Student: The target is a bacterial type II toxin-antitoxin system RelE/ParE family toxin: MMHPSSKSPLTRLVYDGRVLRIEFYVAPNGTAPAEDWLEQLSVAAQQKFAALFVRMGDTGKIWNERKFKHLTGTDQLFEFKVEADRILCFFFVGRRLILMHGFRKAVDKTPQREIDRAEAYKKDFEGRARYEN
The starting minibinder is: MNTFEKKRSVIFKMAKKIYENKDEYPDEELAEKYKKAKDKYEKAKKEGHISFAEFVEMAVLLGLL

Predicted structure:
């Protein structure tokens, strides 16, 4: 007897810009951690992130390190910044920027935990992307 | 069509109508129309009627980003 099975998509589109396609990572269980986190923010914060994603999609760059920066010591991880809120992402082949998850940065010890989480998502994405052909 | 889909459709049609007629309005009137549309889509987003990606699409149509 056939069991229905469906593969989770690898990503969900946020914005198809002139230079980069901005996408939410989708985990194998179908959740999109960055999307889920963004949906819980105030509309004002969501609009500020939307502006950064559109600018990044259309230009491929945001020079202001208070808004976007490489995470030193990581395997090509970057972060978008809106006040205390952060979204971790990485660039992928085909002019794609993959948004992995968000968190609120506080005076604490959790930055490595968030980096480890993002690296795990990146590894999952890259592994599944090899099977798309 | 459920309530979320109907509300999303109305807001999207409103944004598209403003965009398509933008050259027909004085600047001040156009700014007021954009503000009203922005308020409506922000309220719809807060109420859970549109996704983040749809929110981005509407903001681009309205020239708000």
């Amino acid at each position: 007897m056939m069991h229905p099975s469906s593969k989770s998509p690898l990503t969900r589109l946020v914005y198809d810009g002139r230079v980069l396609r901005i996408e939410f990572y989708v985990a194998p269980n179908g959740t999109a951690p960055a999307e889920d986190w963004l949906e819980q923010l105030s509309v004002a914060a969501q609009q500020k992130f939307a502006a950064l994603f559109v600018r990044m999609g259309d230009t491929g760059k945001i020079w202001n390190e208070r808004k976007f920066k490489h995470l030193t010591g990581t395997d090509q991880l970057f972060e978008f910044k809106v006040e205390a809120d952060r979204i971790l992402c990485f660039f992928f082949v085909g002019r794609r920027l993959i948004l992995m998850h968000g968190f609120r940065k506080a005076v604490d010890k959790t930055p490595q935990r968030e980096i480890d989480r993002a690296e795990a998502y990146k590894k999952d994405f890259e592994g599944r992307a090899r099977y798309e052909n | 069509m459920n309530t979320f889909e109907k509300k999303r459709s109305v807001i999207f049609k409103m944004a598209k109508k403003i965009y398509e007629n933008k050259d027909e309005y004085p600047d001040e009137e156009l700014a007021e129309k954009y503000k009203k549309a922005k308020d409506k889509y922000e309220k719809a987003k807060k109420e859970g009627h549109i996704s983040f990606a749809e929110f981005v699409e509407m903001a681009v149509l309205l020239g708000l980003l």

Tutor: Every structure and binding outcome here is predicted rather than measured.

Student: What happens with K38N and F52L in the binder?

Tutor: Lys38 grazes target Gln47, while Phe52 nestles among target Val14, Phe24, Leu38, Gln46, Ala50 and Phe53. The pair is predicted to impair binding severely, leaving no reliable pose. Leucine may underfill that largely hydrophobic pocket, though neither change is tested alone.

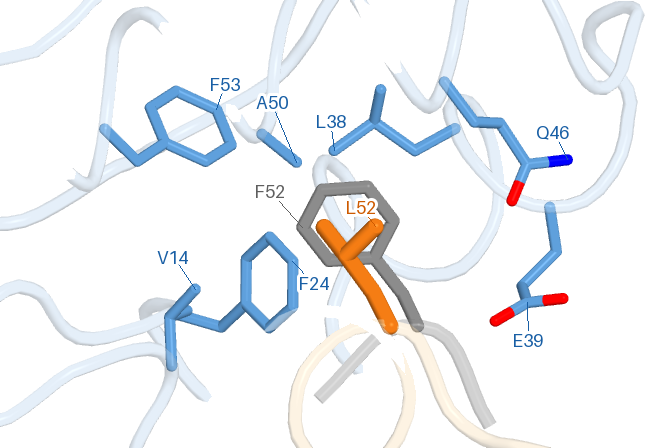
F52L with target Val14, Phe24, Leu38 and Phe53, showing the old side chain in gray, the new in orange and the target in blue. Only one of the repeated predictions is pictured each time, with dashes for its possible hydrogen bonds; the text goes by what most predictions agree on, which may be fewer bonds.

Student: And K38D with K46I?

Tutor: These lysines only brush target Gln47 and Val43, respectively. The variant is far inferior by the score, with no dependable placement. Such light contacts do not explain the loss.

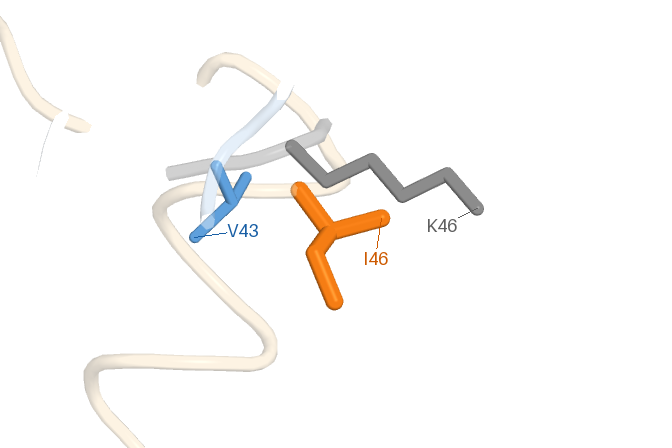
K46I beside target Val43.

Student: What about I50H, F52S and F55Y?

Tutor: Ile50 has no stable contact, Phe52 fills the pocket, and Phe55 lies against target Val43, Gln46 and Gln47. Together they are predicted to weaken binding greatly, and the pose becomes uncertain. Small, polar serine probably leaves the pocket empty, but the other changes may contribute.

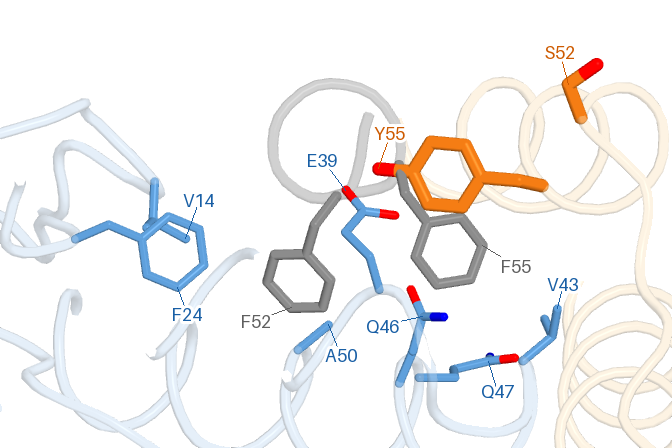
F52S and F55Y overlaid on the earlier pose, with target Phe24, Val43, Gln46 and Gln47.

Student: How do E42F, F52I and L65M fare?

Tutor: Glu42 rests on target Val43, Phe52 occupies the pocket, and Leu65 covers target Ala50, Ala51 and Val54. This variant is inferior by the score. Phe42 adds target Gln47 and Met65 keeps leucine's partners, but Ile52 misses target Val14, Ala50 and Phe53, suggesting it cannot replace a ring. Binder Lys45 also loses its hydrogen bond to target Gln46.

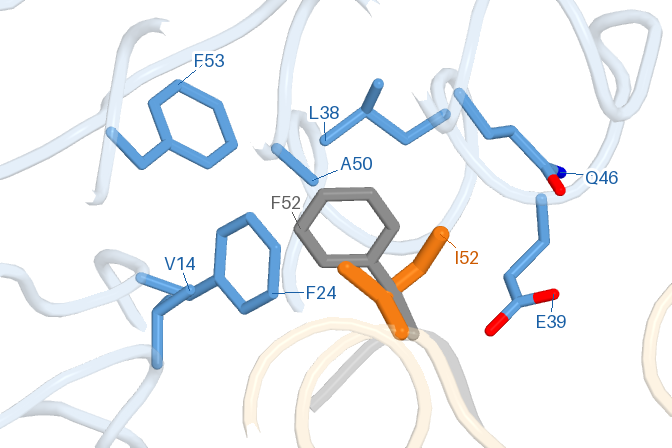
F52I with target Val14, Phe24, Leu38, Ala50 and Phe53.

Student: What about F52Y with L65V?

Tutor: Again, Phe52 sits in the pocket and Leu65 on the patch around target Val54. The pair is predicted to improve binding and becomes the best design so far. Tyr52 keeps the ring's packing and the backbone hydrogen bond to target Glu39, adding hydrogen bonds to the backbone of target Gln46 and Ala50. Val65 loses target Ala50, so the new hydroxyl is the likelier source of the gain.

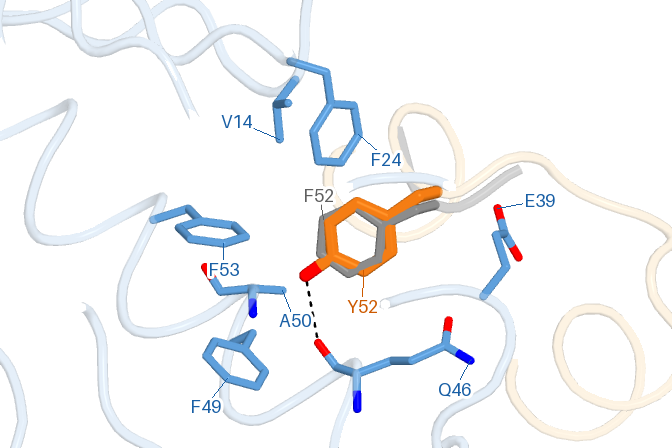
F52Y with target Phe24, Glu39, Gln46, Ala50 and Phe53.

Student: On that design, what do S51G and V60R do?

Tutor: Ser51 skims target Glu39, and Val60 leans on target Val54. The changes are predicted to weaken binding. Gly51 has no lasting contact, although Arg60 reaches target Tyr15 as well as Val54. Perhaps glycine loosens the loop before binder Tyr52, or arginine's charge suits this nonpolar spot poorly.

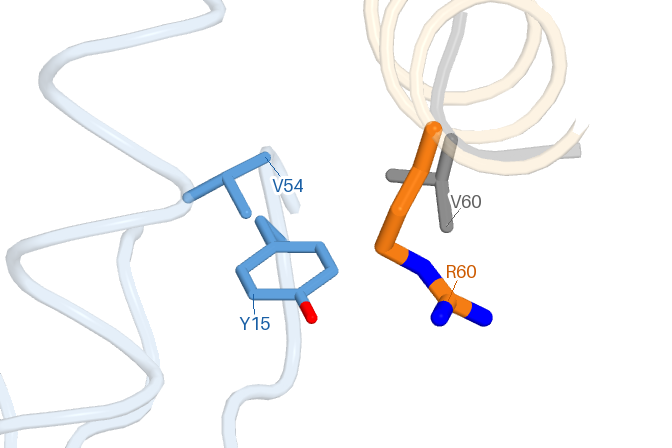
V60R with target Tyr15 and Val54.

Student: And E42D with K45V?

Tutor: Both original residues touch target Val43, and Lys45 forms a salt bridge with target Glu39. By the score, the variant is inferior. Shorter Asp42 hardly reaches Val43, while Val45 keeps that contact but cannot pair with Glu39. Binder Val60 also slips off target Val54. Lost reach and charge plausibly both matter.

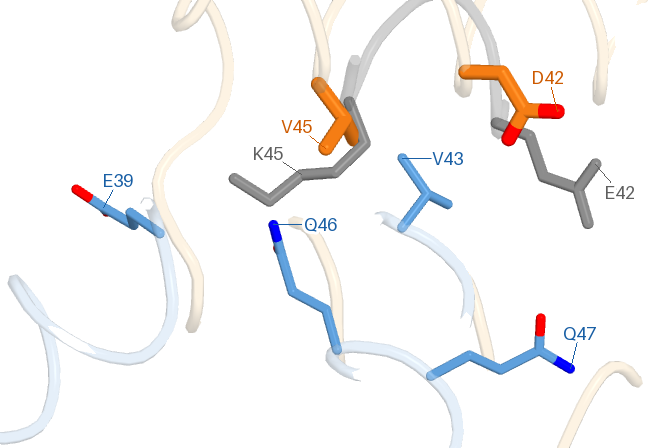
K45V and E42D with target Glu39 and Val43.

Student: What comes of A53Y and V60T?

Tutor: Ala53 lightly touches target Leu13 and Val14, while Val60 meets target Val54. A large impairment of binding is predicted, with no trustworthy pose. Tyrosine may crowd the target's strand, or threonine may be too polar beside Val54.

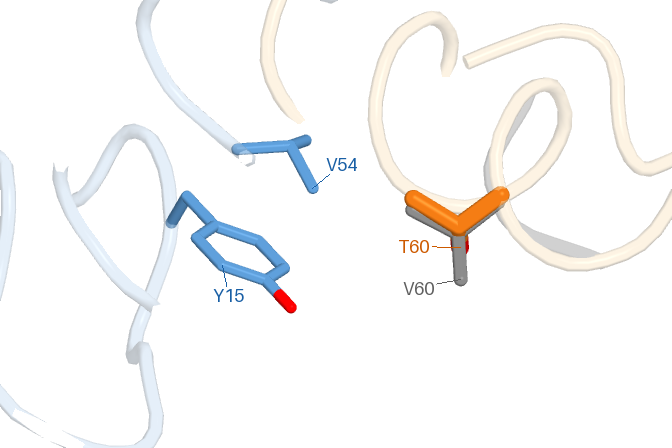
V60T with target Tyr15 and Val54.

Student: How about R8K, Y41L and S51A?

Tutor: Arg8 makes no regular contact, and Tyr41 and Ser51 just graze target Gln47 and Glu39, respectively. This variant is superior by the score, so all three changes carry forward. Lys8 and Leu41 stay off the target, and binder Ala51 still grazes Glu39. Binder Val65 gains target Ala50 as binder Val56 loses it, so the contacts offer no clear explanation.

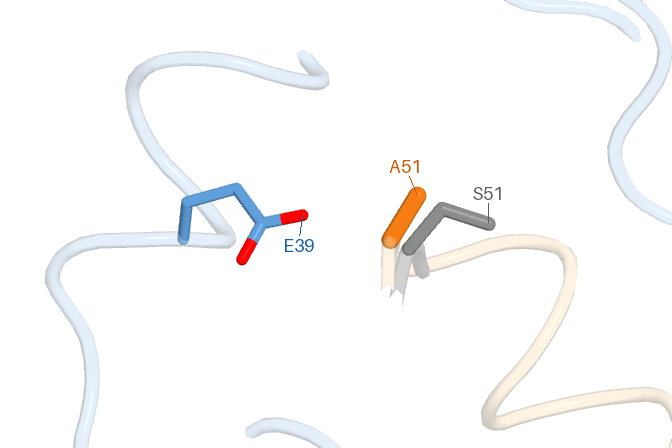
S51A beside target Glu39.

Student: What do K45R, L64D and V65P do?

Tutor: Lys45 pairs with target Glu39, Leu64 makes a backbone hydrogen bond to target Gln47, and Val65 covers target Ala50, Ala51 and Val54. They are predicted to weaken binding sharply. Arg45 keeps the salt bridge and hydrogen-bonds to target Gln46, and Asp64 bonds to Gln47. However, Pro65 leaves its patch, and binder Tyr52 loses its backbone bond to Glu39. Either loss could contribute.

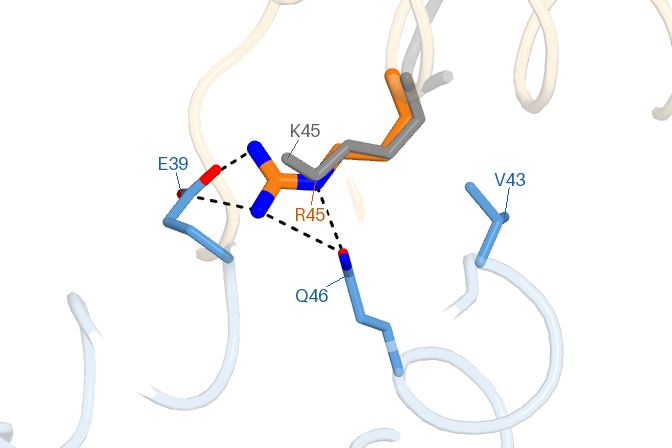
K45R with target Glu39, Val43 and Gln46.

Student: And D27P with A37G?

Tutor: Both positions lie in the binder's second helix, without persistent target contacts. The pair is predicted to strengthen binding, giving a new best design so far. Neither new residue engages the target, so any benefit may come through the binder's own shape.

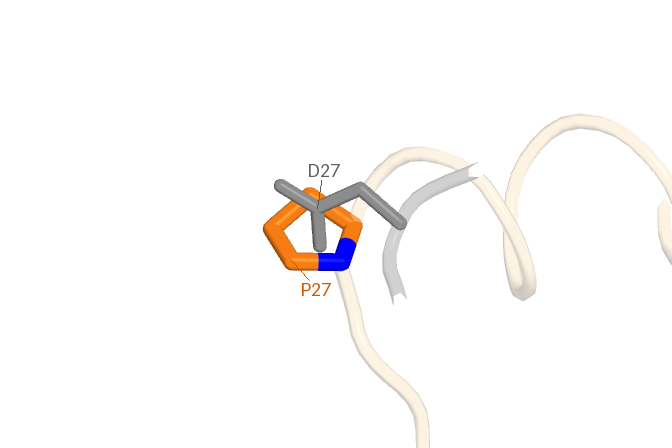
D27P, with no target residue near enough to draw.

Student: What about K17E and K45A?

Tutor: Lys17 has no steady partner, while Lys45 contacts target Glu39 and Val43. These changes are predicted to impair binding. Glu17 stays off the target, and Ala45 retains only Val43, making the missing salt bridge the likely cause.

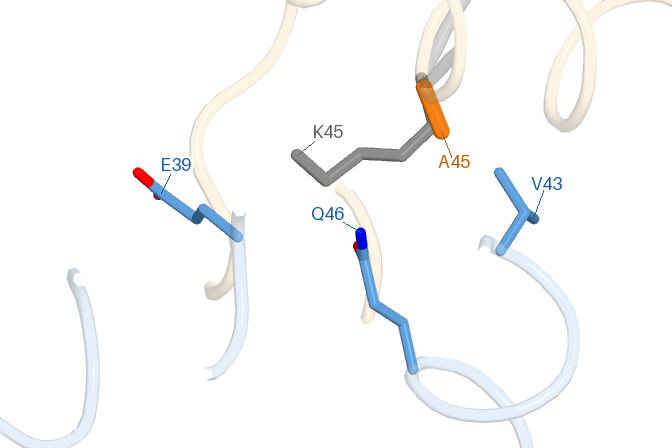
K45A with target Glu39, Val43 and Gln46.

Student: How do V10A and K46R compare?

Tutor: Val10 makes no consistent contact, and Lys46 brushes target Val43. The score is essentially unchanged, so neither is kept. Ala10 remains off the target, and Arg46 settles more fully on Val43, apparently to little benefit.

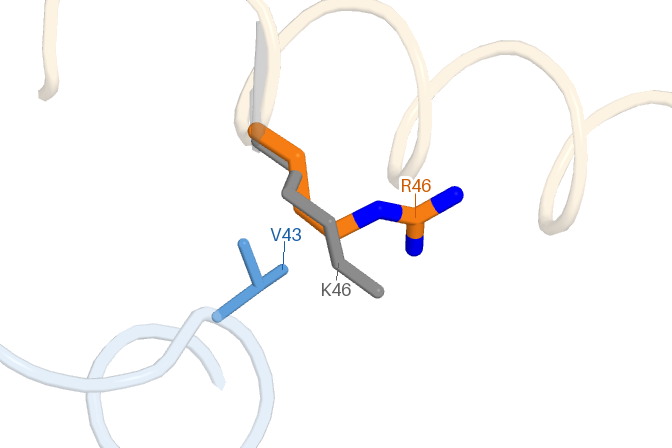
K46R beside target Val43.

Student: What happens with Y52H and A53S?

Tutor: Tyr52 packs and hydrogen-bonds in the pocket, and Ala53 skims target Leu13 and Val14. Binding is predicted to weaken drastically, with no convincing pose. Histidine is smaller and more polar than tyrosine and probably fits these hydrophobic walls poorly, although serine could share the blame.

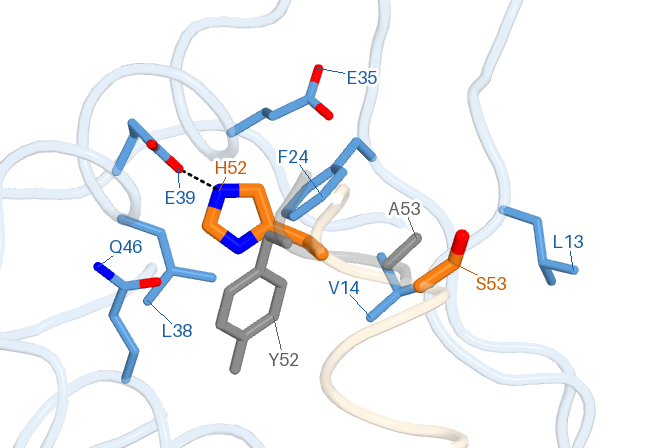
Y52H and A53S with target Leu13, Val14, Phe24 and Leu38.

Student: And E28D, K45A and A59L?

Tutor: Of the original residues, only Lys45 holds the target, at Glu39 and Val43. The result is inferior by the score. Asp28 stays clear and Leu59 reaches target Gln47, but the salt bridge disappears and binder Glu42 leaves Val43. Each variant lacking that bridge falls behind, which suggests it matters.

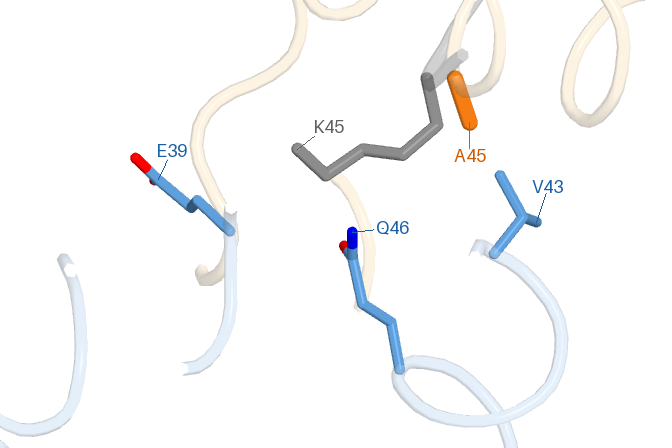
K45A with target Glu39, Val43 and Gln46.

Student: What about A51E with F55P?

Tutor: Binder Ala51 grazes target Glu39, and Phe55 spans target Val43, Gln46 and Gln47. The pair is predicted to impair binding heavily, and no reliable pose emerges. Proline removes the broad ring and may distort the third helix, while glutamate may repel Glu39.

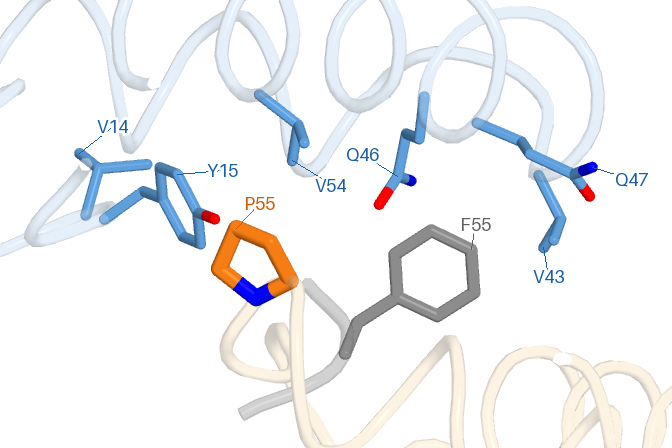
F55P overlaid on the earlier pose, with target Val43, Gln46 and Gln47.

Student: And K45R, L64T and V65L?

Tutor: Lys45 bridges to target Glu39, Leu64 now only brushes target Gln47, and Val65 covers the patch around target Val54. The variant is far inferior by the score. Arg45 keeps the bridge and bonds to target Gln46, while Thr64 and Leu65 both engage Gln47. Yet binder Tyr52 loses its backbone bond to Glu39, and binder Phe55 loses Gln46. The earlier K45R variant also replaces Leu64 and loses that backbone bond, so either change might disturb the anchor.

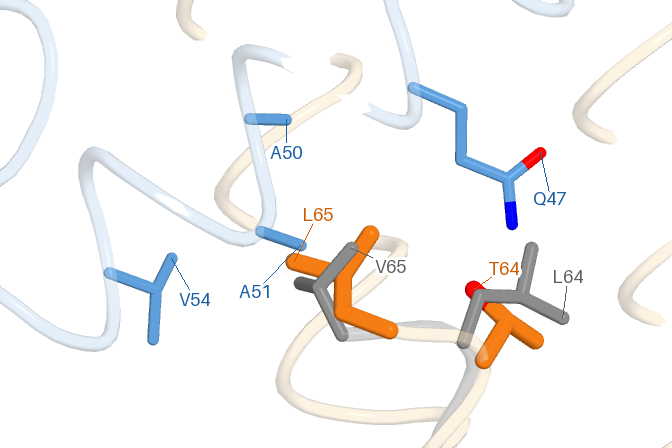
V65L and L64T with target Gln47, Ala50, Ala51 and Val54.

Student: Which design is best overall?

Tutor: The one carrying R8K, D27P, A37G, Y41L, S51A, F52Y and L65V. It is far superior to the start by the score, with a confidently predicted interface: MNTFEKKKSVIFKMAKKIYENKDEYPPEELAEKYKKGKDKLEKAKKEGHIAYAEFVEMAVLLGLV

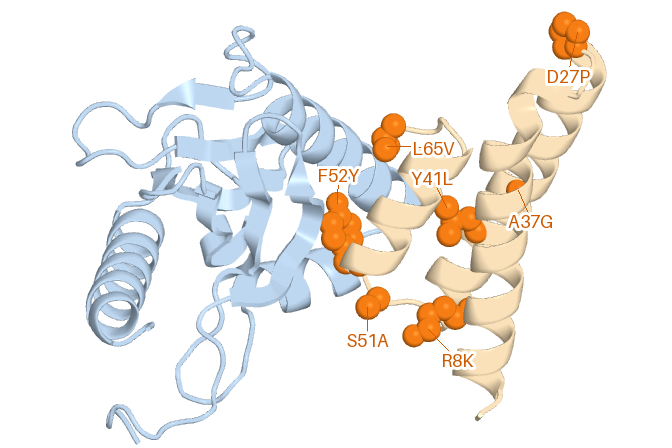
The final complex, with the target pale blue, the binder pale orange and side chains differing from the start as orange spheres.

Student: What does this target want from a binder?

Tutor: The predictions favor a large aromatic at binder position 52, especially tyrosine, which fills the pocket around target Phe24, Leu38 and Phe53 while hydrogen-bonding to the target's backbone. They also favor lysine at 45 opposite target Glu39, with binder Glu42 and Phe55 against target Val43. Compact hydrophobic side chains complete the interface: binder Val56 on target Tyr15, and Val60 and Val65 around target Val54.

They disfavor smaller residues at 52, losing the charge at 45, and proline at 55 or 65. Replacing binder Ala53 or Val60, or pairing Arg45 with a polar residue at 64, also looks risky. Because every variant combines changes, each preference remains an inference.